The surface this nanobody covers on the bacterial endonuclease MutS2 is a hydrophobic patch where a helix meets neighbouring loops, bordered by acidic and polar side chains. Nothing here rests on a binding measurement: structures and outcomes alike are predicted.

Our target: MDSKNVQTDAVELEPVEIEINGVLDLHQFSPKNTKDVVSVYLDECLALGIDTVRIIHGKGVGIQRQIVHSVLKRHPAVVEFKDADSWAGGWGATVVSLDLSHRLSEEQGV

Our starting nanobody: QVQLVESGGGVVQPGRSLRLSCAASGFIIIVSVVGWYRQAPGKQRELVASIDGESGSTNYADSVKGRFTISRDNSKNTMYLQMNSLKPEDTAVYYCAKLKSLYDPYDVDYWGQGTQVTVSS

In silico complex, binder last:
């Protein structure tokens, strides 16, 4: 059973691979998932000790940027965020600083 | 590092329910294809249920359709399998998995360790 039908324009259901390395590219996701993707990504970064995250959301009409900024304002570990430098995407990307000491482990009951 | 950790397995009588949990780390469930598999003694591991993270589309094996429900809490990066009306034939080790695509259930990126579900009268 070989189902390899790889075509560049035909793989609309192919999963997007996201590495937890401090750079999150949102161009491939619909706005409806942006809130949860960003929130979970930040939590995974905290768990790995990554304290600087760059979120690439694009410049378009700014819908993803607005969603990203709303999530960042509410996330308890976010110290600050700002538009990226112009060579790093400008307002098409947001740079986020995280407080690594904010990780709480009360759910583990240790 | 990618981890998948199952919990919620156990021994139950026929007709009872169990809920399995799969906590993911090192990847994001909402943008991944994830699923539950099971392996009964002497059988091949088979897909039980899958969910596409982006669309939320679900797929079920015919043998569990209407009894099992795959779900997730994307804010907790966790997937669930609600198993109702359990039968002895559901006895197996259950694994959560991250797949590469919905089109090839044999192309699995990562497996959990498995949790035993035993349904016996």
């Amino acid at each position: 059973m070989d189902s390899k039908n790889v075509q560049t324009d035909a793989v609309e259901l192919e999963p997007v691979e996201i590495e937890i390395n401090g750079v999150l590219d949102l161009h491939q996701f619909s706005p409806k998932n942006t809130k949860d993707v960003v929130s979970v990504y930040l939590d995974e970064c905290l768990a790995l000790g990554i304290d600087t995250v760059r979120i690439i959301h694009g410049k378009g009409v700014g819908i993803q940027r607005q969603i990203v900024h709303s999530v960042l304002k509410r996330h308890p570990a976010v110290v600050e965020f700002k538009d990226a430098d112009s060579w790093a995407g400008g307002w098409g990307a947001t740079v986020v600083s995280l407080d690594l000491s904010h990780r709480l482990s009360e759910e583990q009951g240790v | 590092q990618v981890q998948l950790v199952e919990s919620g397995g156990g021994v139950v009588q026929p007709g009872r329910s169990l809920r399995l949990s799969c906590a993911a780390s090192g990847f994001i469930i909402i943008v991944s294809v994830v699923g539950w598999y099971r392996q009964a003694p002497g059988k091949q591991r088979e897909l039980v249920a899958s969910i596409d993270g982006e669309s939320g589309s679900t797929n079920y094996a015919d043998s569990v359709k209407g009894r099992f429900t795959i779900s997730r809490d994307n804010s907790k990066n966790t997937m669930y399998l609600q198993m109702n009306s359990l039968k002895p034939e559901d006895t197996a080790v259950y694994y959560c998995a991250k797949l590469k695509s919905l089109y090839d259930p044999y192309d699995v990126d990562y497996w959990g360790q498995g949790t035993q579900v035993t349904v016996s009268s």

Numbering runs sequentially along each chain, without an antibody scheme, and mutations are always in the binder. At the outset, Ile28, Ile30 and Val31 of the binder's CDR1 loop cover the patch, which includes target Ile18, Phe29, Val37, Val40 and Tyr41. Glu54 in CDR2 hydrogen-bonds to target Asn33, and Lys98 in CDR3 pairs with target Glu17. Each step modifies the best design so far, which we call the baseline.

Do p.Glu54Met and p.Tyr103Asp give this binder better affinity than the baseline has? No, poorer predicted affinity. Binder Glu54 lies against target Phe29 while bonding to Asn33, and binder Tyr103 grazes target Leu13. The variant cannot be placed reliably, so its contacts are unknown. Losing a polar partner for target Asn33 may hurt, as may adding an aspartate near an acidic surface.

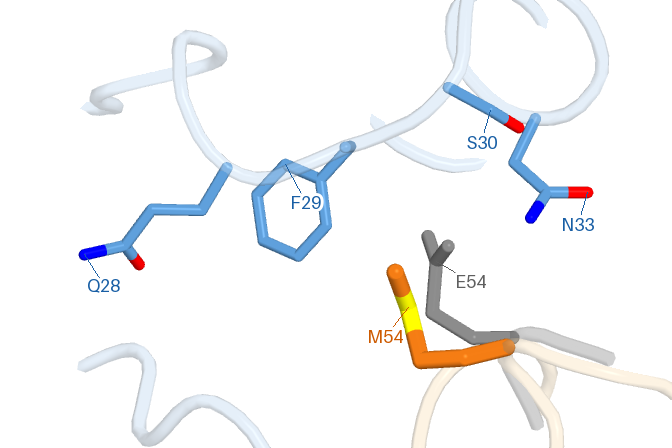
The p.Glu54Met site, with the old side chain in gray, the new one in orange, and target Gln28, Phe29, Ser30 and Asn33 in blue. Here and below, any dashes link polar atoms that lie close in one sampled model; the discussion ignores those that don't recur across predictions.

Do p.Val31Met and p.Lys98Arg make this a weaker binder? Yes, weaker in the prediction. Binder Val31 touches target Ile18 and Phe29, and binder Lys98 forms the salt bridge to target Glu17. The replacements preserve hydrophobicity and charge, yet no dependable pose emerges, which suggests that shape matters at one or both sites.

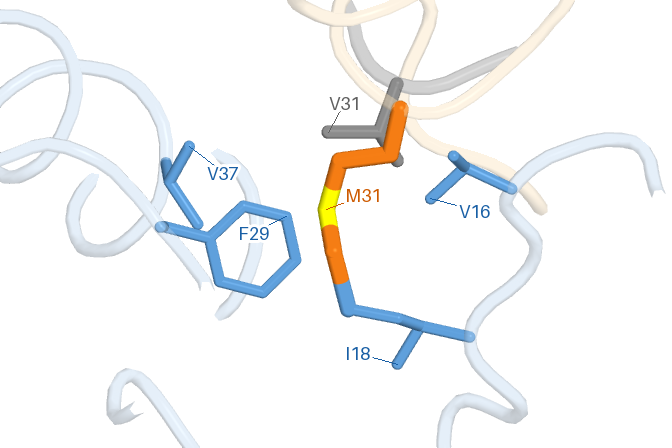
The p.Val31Met site among target Val16, Ile18, Phe29 and Val37.

If we make p.Ile30Leu, p.Lys98Val and p.Lys100Asn, do we lose affinity? Yes, predicted affinity falls. In the baseline, Ile30 rests on target Asn33, Asp36 and Val37, and binder Lys100 brushes target Pro15. The new arrangement is uncertain, but valine cannot reproduce the salt bridge to target Glu17, and removing two positive charges plausibly suits this acidic region poorly.

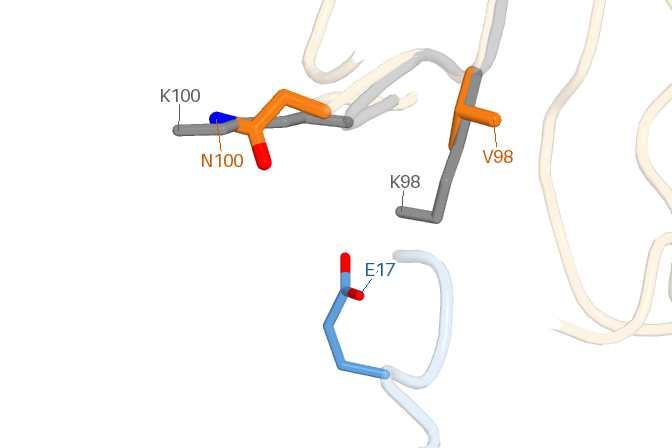
The p.Lys100Asn and p.Lys98Val sites with target Glu17.

Is the interaction likely to be reinforced by p.Val31Ile, p.Glu54Met and p.Leu102Ala? No, it is predicted to be undermined. Binder Val31 and Glu54 both touch target Phe29, whereas binder Leu102 has no steady partner. With no trustworthy structure of the variant complex, we can only suspect the changes around that aromatic ring.

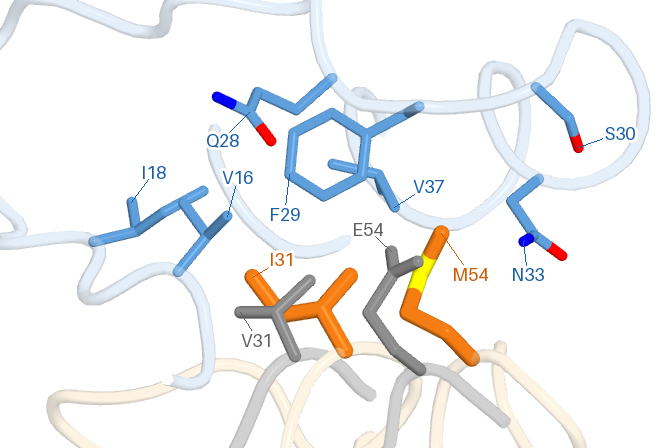
The p.Val31Ile and p.Glu54Met sites near target Ile18, Phe29 and Asn33.

Would you say the variant with p.Ile30Val and p.Tyr103Lys is predicted to improve on the baseline? Yes, an improvement, and we keep both mutations. The smaller binder Val30 retains target Asn33 but releases Asp36 and Val37; the pose shifts, and binder Ile28 picks up target Val37. Binder Lys103 gives up the tyrosine's faint touch on target Leu13, though its charge may help from a distance. Either mutation could be responsible.

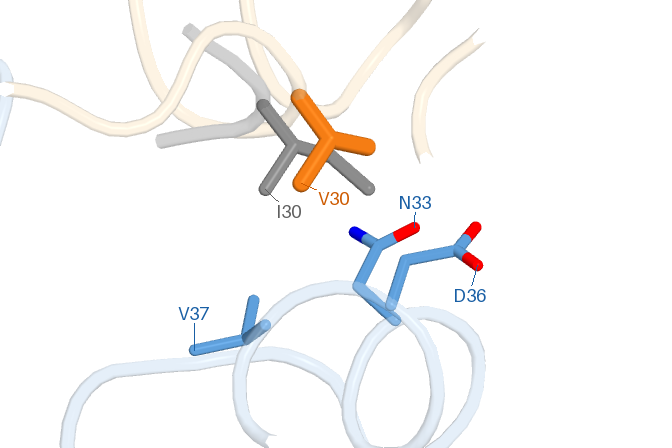
The p.Ile30Val site beside target Asn33, Asp36 and Val37.

Do p.Gly26Ser and p.Glu54Gly bring better affinity than this new baseline has? No, far poorer predicted affinity. Binder Gly26 bonds through its backbone to target Glu44, while binder Glu54 now engages target Phe29, Asn33 and the backbone of Ser30. Glycine has no side chain to do that work, and serine may constrain the CDR1 backbone, but the variant finds no convincing pose to tell us.

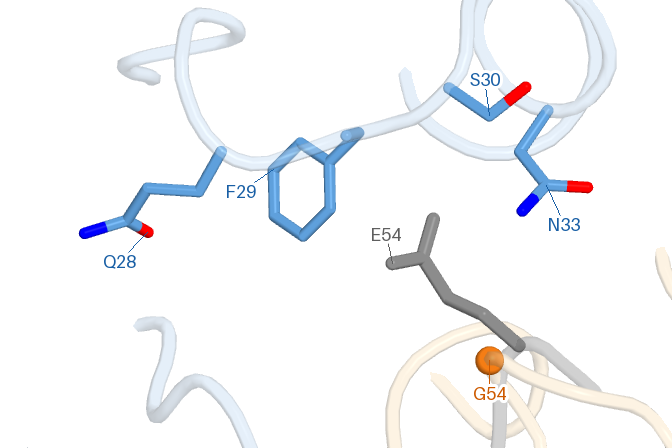
The p.Glu54Gly site with target Gln28, Phe29, Ser30 and Asn33.

Do p.Glu54Met and p.Lys103Asp weaken the binder? Yes, it is predicted to be much weaker, and its placement becomes unclear. Methionine cannot copy the glutamate's hydrogen bonds to target Ser30 and Asn33. Binder Lys103 has no stable contact to lose, so any cost of reversing its charge may come from longer-range repulsion.

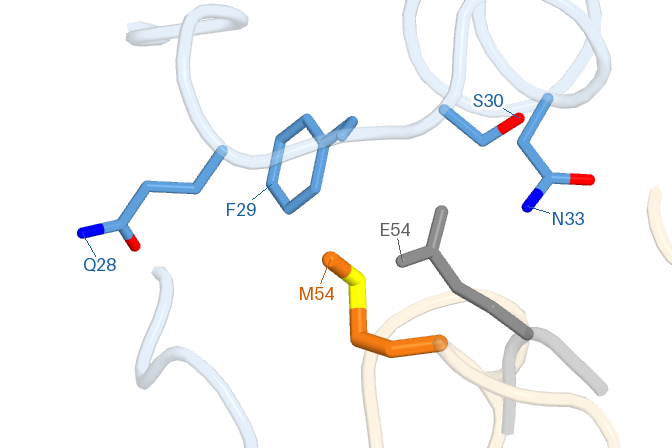
The p.Glu54Met site facing target Phe29, Ser30 and Asn33.

If we make p.Ile28Phe and p.Val30Met, do we lose affinity? No, predicted affinity is roughly kept, and the baseline stays. Binder Phe28 adds target Phe29 to the isoleucine's partners, and binder Met30 reaches beyond target Asn33 to Asp36 and Val37. The pose moves, bringing binder Val2 and Tyr110 to target Glu17 and binder Gly26 to the backbone of target Ile18. However, binder Glu54 lets go of target Phe29, Ser30 and Asn33. Gains and losses appear to cancel.

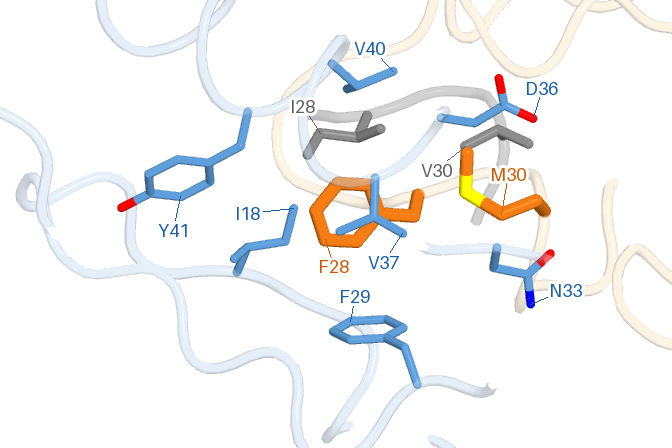
The p.Ile28Phe and p.Val30Met sites against target Phe29, Asn33, Val37 and Tyr41.

Are p.Ile28Val, p.Val30Ile and p.Ser101Gly likely to reinforce the interaction? No, the prediction has it badly undermined. Binder Ile28 sits among target Ile18, Val37, Val40 and Tyr41, with binder Val30 on target Asn33 and binder Ser101 on target Pro15. Shortening position 28 might leave the patch underfilled, and glycine might loosen CDR3, although no reliable pose is available to check.

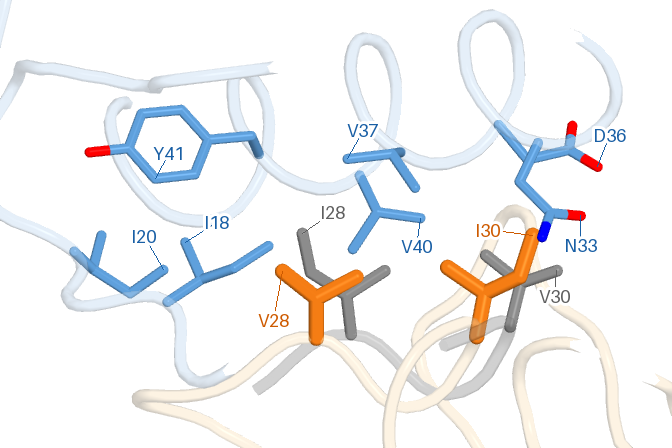
The p.Ile28Val and p.Val30Ile sites near target Ile18, Asn33, Val37 and Tyr41.

Could you tell me whether p.Val31Leu with p.Asp52Ser is predicted to improve on the baseline? Yes, it is, and both are carried forward. Where valine touches only target Phe29, binder Leu31 also reaches target Val16, Ile18 and Val37 and forms a backbone hydrogen bond with Val16. Binder Ile28 meanwhile releases target Ile18. The longer leucine seems to fill the patch better. Neither residue at binder position 52 makes a steady contact, but removing a negative charge may contribute too.

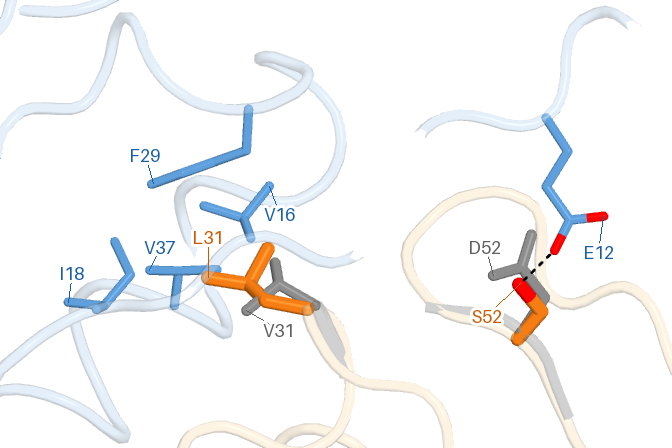
The p.Val31Leu and p.Asp52Ser sites with target Glu12, Val16, Ile18, Phe29 and Val37.

Do p.Glu54Phe and p.Leu102Pro give us better affinity? No, computed affinity is far poorer, and no clear binding arrangement remains. Phenylalanine might look like a good neighbour for target Phe29, but its ring cannot replace the glutamate's bonds to target Ser30 and Asn33. Binder Leu102 has no lasting contact, though proline there could distort CDR3.

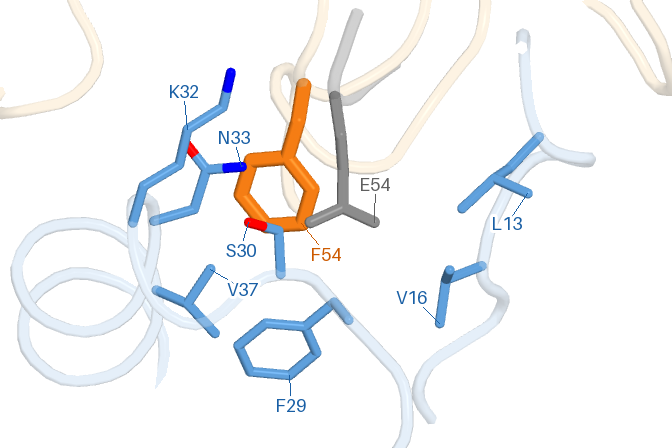
The p.Glu54Phe site among target Phe29, Ser30, Lys32 and Asn33.

Do p.Leu31Ile and p.Ser101Tyr make a weaker binder? Yes, weaker as modelled. Binder Ile31 keeps target Ile18 and Phe29 but loses Val37 and Val16, including the backbone bond. Isoleucine matches leucine in size but branches closer to the backbone, which may limit its reach. Binder Tyr101 settles against target Glu14, where serine only skims Glu14 and Pro15, without rescuing the pair.

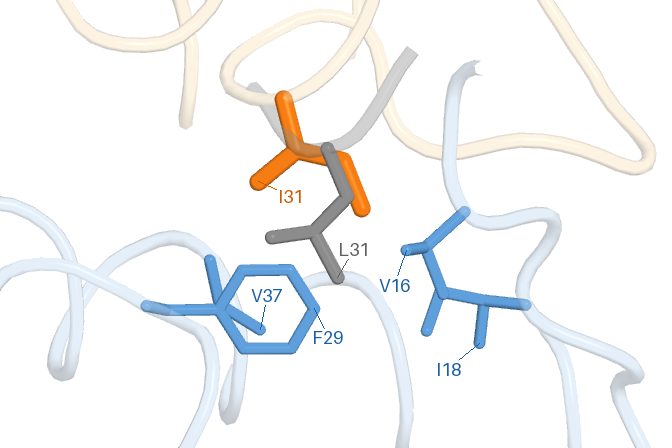
The p.Leu31Ile site beside target Val16, Ile18, Phe29 and Val37.

If we introduce p.Ser32Tyr and p.Ser55Tyr, do we lose affinity? Yes, predicted affinity falls sharply. Both serines hardly reach the target. Binder Tyr32 lies on target Pro15 and Glu17 and hydrogen-bonds to Glu17 and the Ile18 backbone, while binder Tyr55 meets target Glu12. Yet binder Leu31 loses its backbone bond to target Val16. The contacts alone hardly explain so large a drop; perhaps the bulky rings hold the backbones apart.

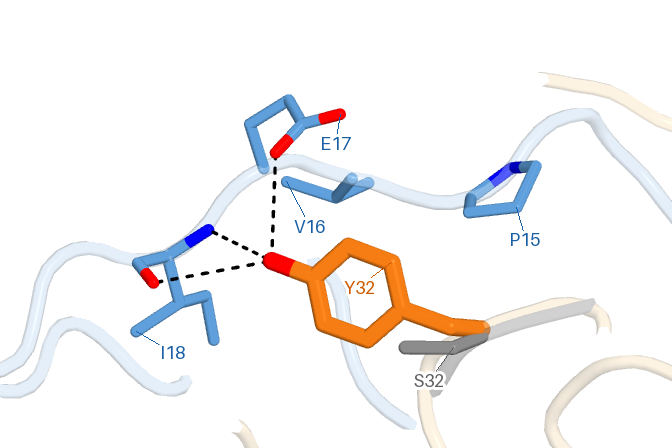
The p.Ser32Tyr site along target Pro15, Val16, Glu17 and Ile18.

Is the interaction likely to be reinforced by p.Leu31Ile, p.Ser52Asp and p.Glu54Gln? No, it is expected to be undermined. Binder Ile31 again loses target Val16 and Val37, and binder Asp52 restores a charge with no partner. Binder Gln54 keeps target Phe29 and the bond to the Ser30 backbone, but misses Asn33. New contacts from binder Val30 to target Val37 and binder Ser101 to target Pro15 apparently fail to compensate.

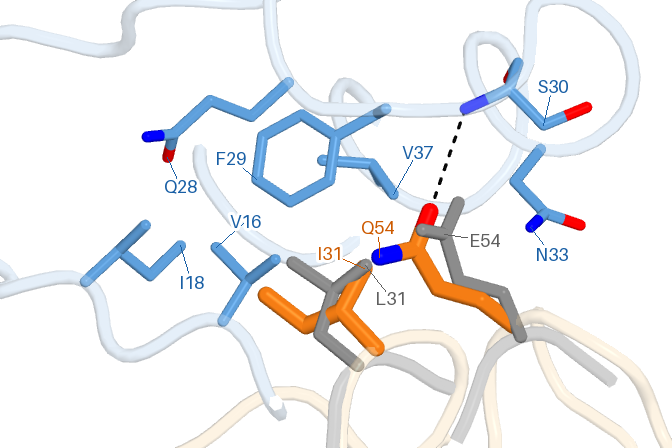
The p.Glu54Gln and p.Leu31Ile sites with target Val16, Phe29, Ser30 and Asn33.

Would you expect the variant with p.Gly26Arg, p.Leu102Phe and p.Asp107Asn to improve on the baseline? Yes, a predicted improvement, and we adopt all three. Binder Arg26 keeps the backbone bond to target Glu44 and adds packing against Leu48. Unlike the leucine, binder Phe102 engages the target, resting on its Leu13 and making a backbone hydrogen bond to its Glu14. Binder position 107 still has no steady contact, but sheds a negative charge. Elsewhere, binder Val33 meets target Glu14, and binder Gly53 and Glu54 pair backbones with target Leu13 and Glu12, respectively. A closer hold on this stretch may explain the gain, though we cannot credit any one mutation.

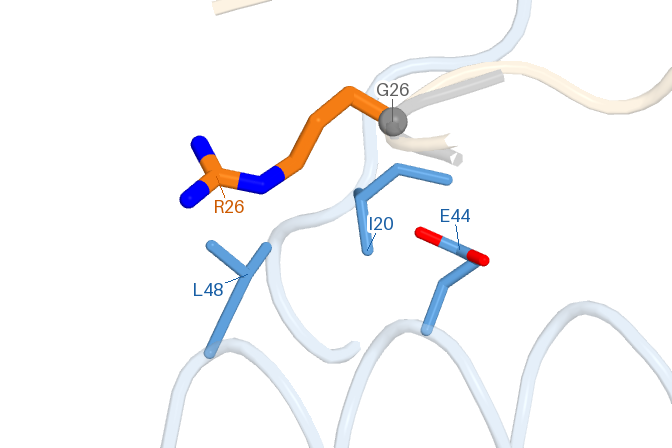
The p.Gly26Arg site near target Ile20, Glu44 and Leu48.

Do p.Glu54Arg and p.Ser101Gly give better affinity than the baseline now has? No, far poorer predicted affinity. Binder Arg54 touches only target Val16, abandoning the glutamate's partners Glu12, Phe29, Ser30 and Asn33. Binder Gly101 loses the serine's hydrogen bond to target Glu14 and merely brushes Pro15. Binder Val33, Ser52 and Gly53 also lose their hold on target Leu13 and Glu14. Positive charge, it seems, does not help everywhere on an acidic target.

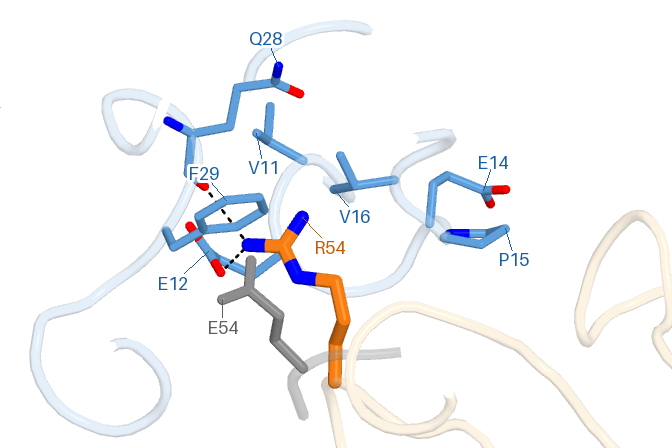
The p.Glu54Arg site with target Glu12, Glu14, Val16 and Phe29.

Do p.Ser52Asp and p.Glu54Met leave us with a weaker binder? Yes, much weaker by prediction. Binder Ser52 by now rests on target Leu13, a contact aspartate fails to keep. Binder Met54 trades the glutamate's network for glancing touches on target Val16 and Asn33. Binder Ile28, Val33 and Gly53 lose contacts too, suggesting that a disturbance in CDR2 spreads into CDR1.

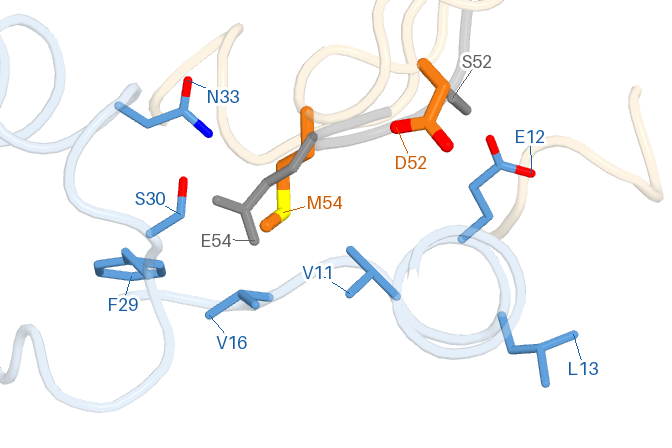
The p.Glu54Met and p.Ser52Asp sites near target Glu12, Leu13, Val16 and Asn33.

If we make p.Val30Ile, p.Leu31Ile and p.Glu54Gly, do we lose affinity? Yes, computed affinity falls steeply. Binder Ile30 gains nothing beyond target Asn33, and binder Ile31 keeps the backbone bond to target Val16 this time but loses Val37. Binder Gly54 retains only a faint touch on target Asn33, plausibly the largest cost. Binder Ile28, Val33 and Ser52 also come away from target Val37, Glu14 and Leu13, respectively.

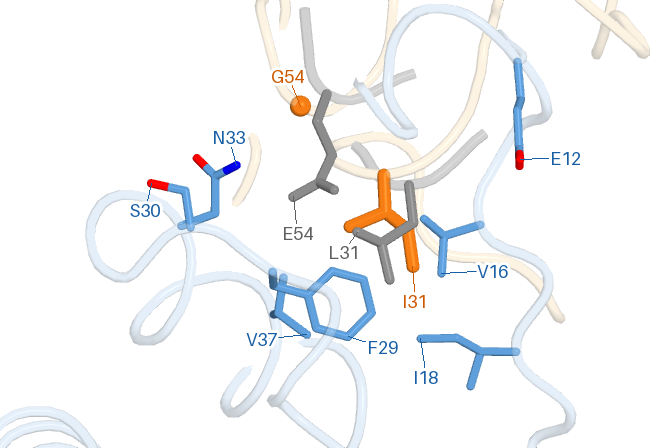
The p.Leu31Ile and p.Glu54Gly sites among target Val16, Phe29, Asn33 and Val37.

The best design overall therefore carries p.Gly26Arg, p.Ile30Val, p.Val31Leu, p.Asp52Ser, p.Leu102Phe, p.Tyr103Lys and p.Asp107Asn. It is predicted to bind far better than the starting nanobody, and its interface is modelled with confidence.

Its sequence: QVQLVESGGGVVQPGRSLRLSCAASRFIIVLSVVGWYRQAPGKQRELVASISGESGSTNYADSVKGRFTISRDNSKNTMYLQMNSLKPEDTAVYYCAKLKSFKDPYNVDYWGQGTQVTVSS

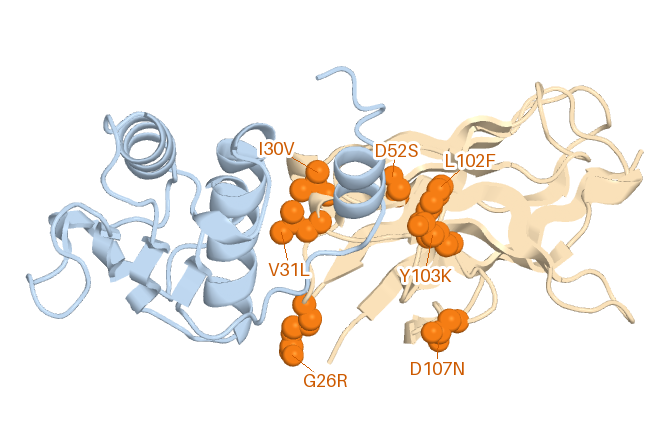
The whole final complex, with the target in pale blue, the binder in pale orange and the side chains that differ from the start as orange spheres.

What, then, does this target want from a binder? The predictions favor well-fitted hydrophobic side chains in CDR1: Ile28 on target Val37, Val40 and Tyr41, and binder Leu31 on target Ile18, Phe29 and Val37, with a compact valine at binder position 30. Enlarging positions 28 and 30 together brings no net gain. In CDR2 they favor Glu54, which combines packing on target Phe29 with hydrogen bonds to Ser30 and Asn33. Every variant that replaces it fares worse, although each carries other mutations as well.

Around that core, the predictions favor backbone pairing with target Glu12, Leu13 and Val16, supported by a small, neutral Ser52 and an aromatic Phe102 on the binder. Binder Lys98 supplies a positive partner for target Glu17, binder Ser101 a hydrogen bond to target Glu14, and binder Arg26 a long side chain reaching target Leu48. Each improving step also shifts the binder's net charge in the positive direction, though none isolates that effect. The changes to avoid, on these predictions, are replacing Glu54, putting isoleucine at position 31, and crowding positions 32 and 55 with tyrosines together, where added contacts come with much weaker predicted binding.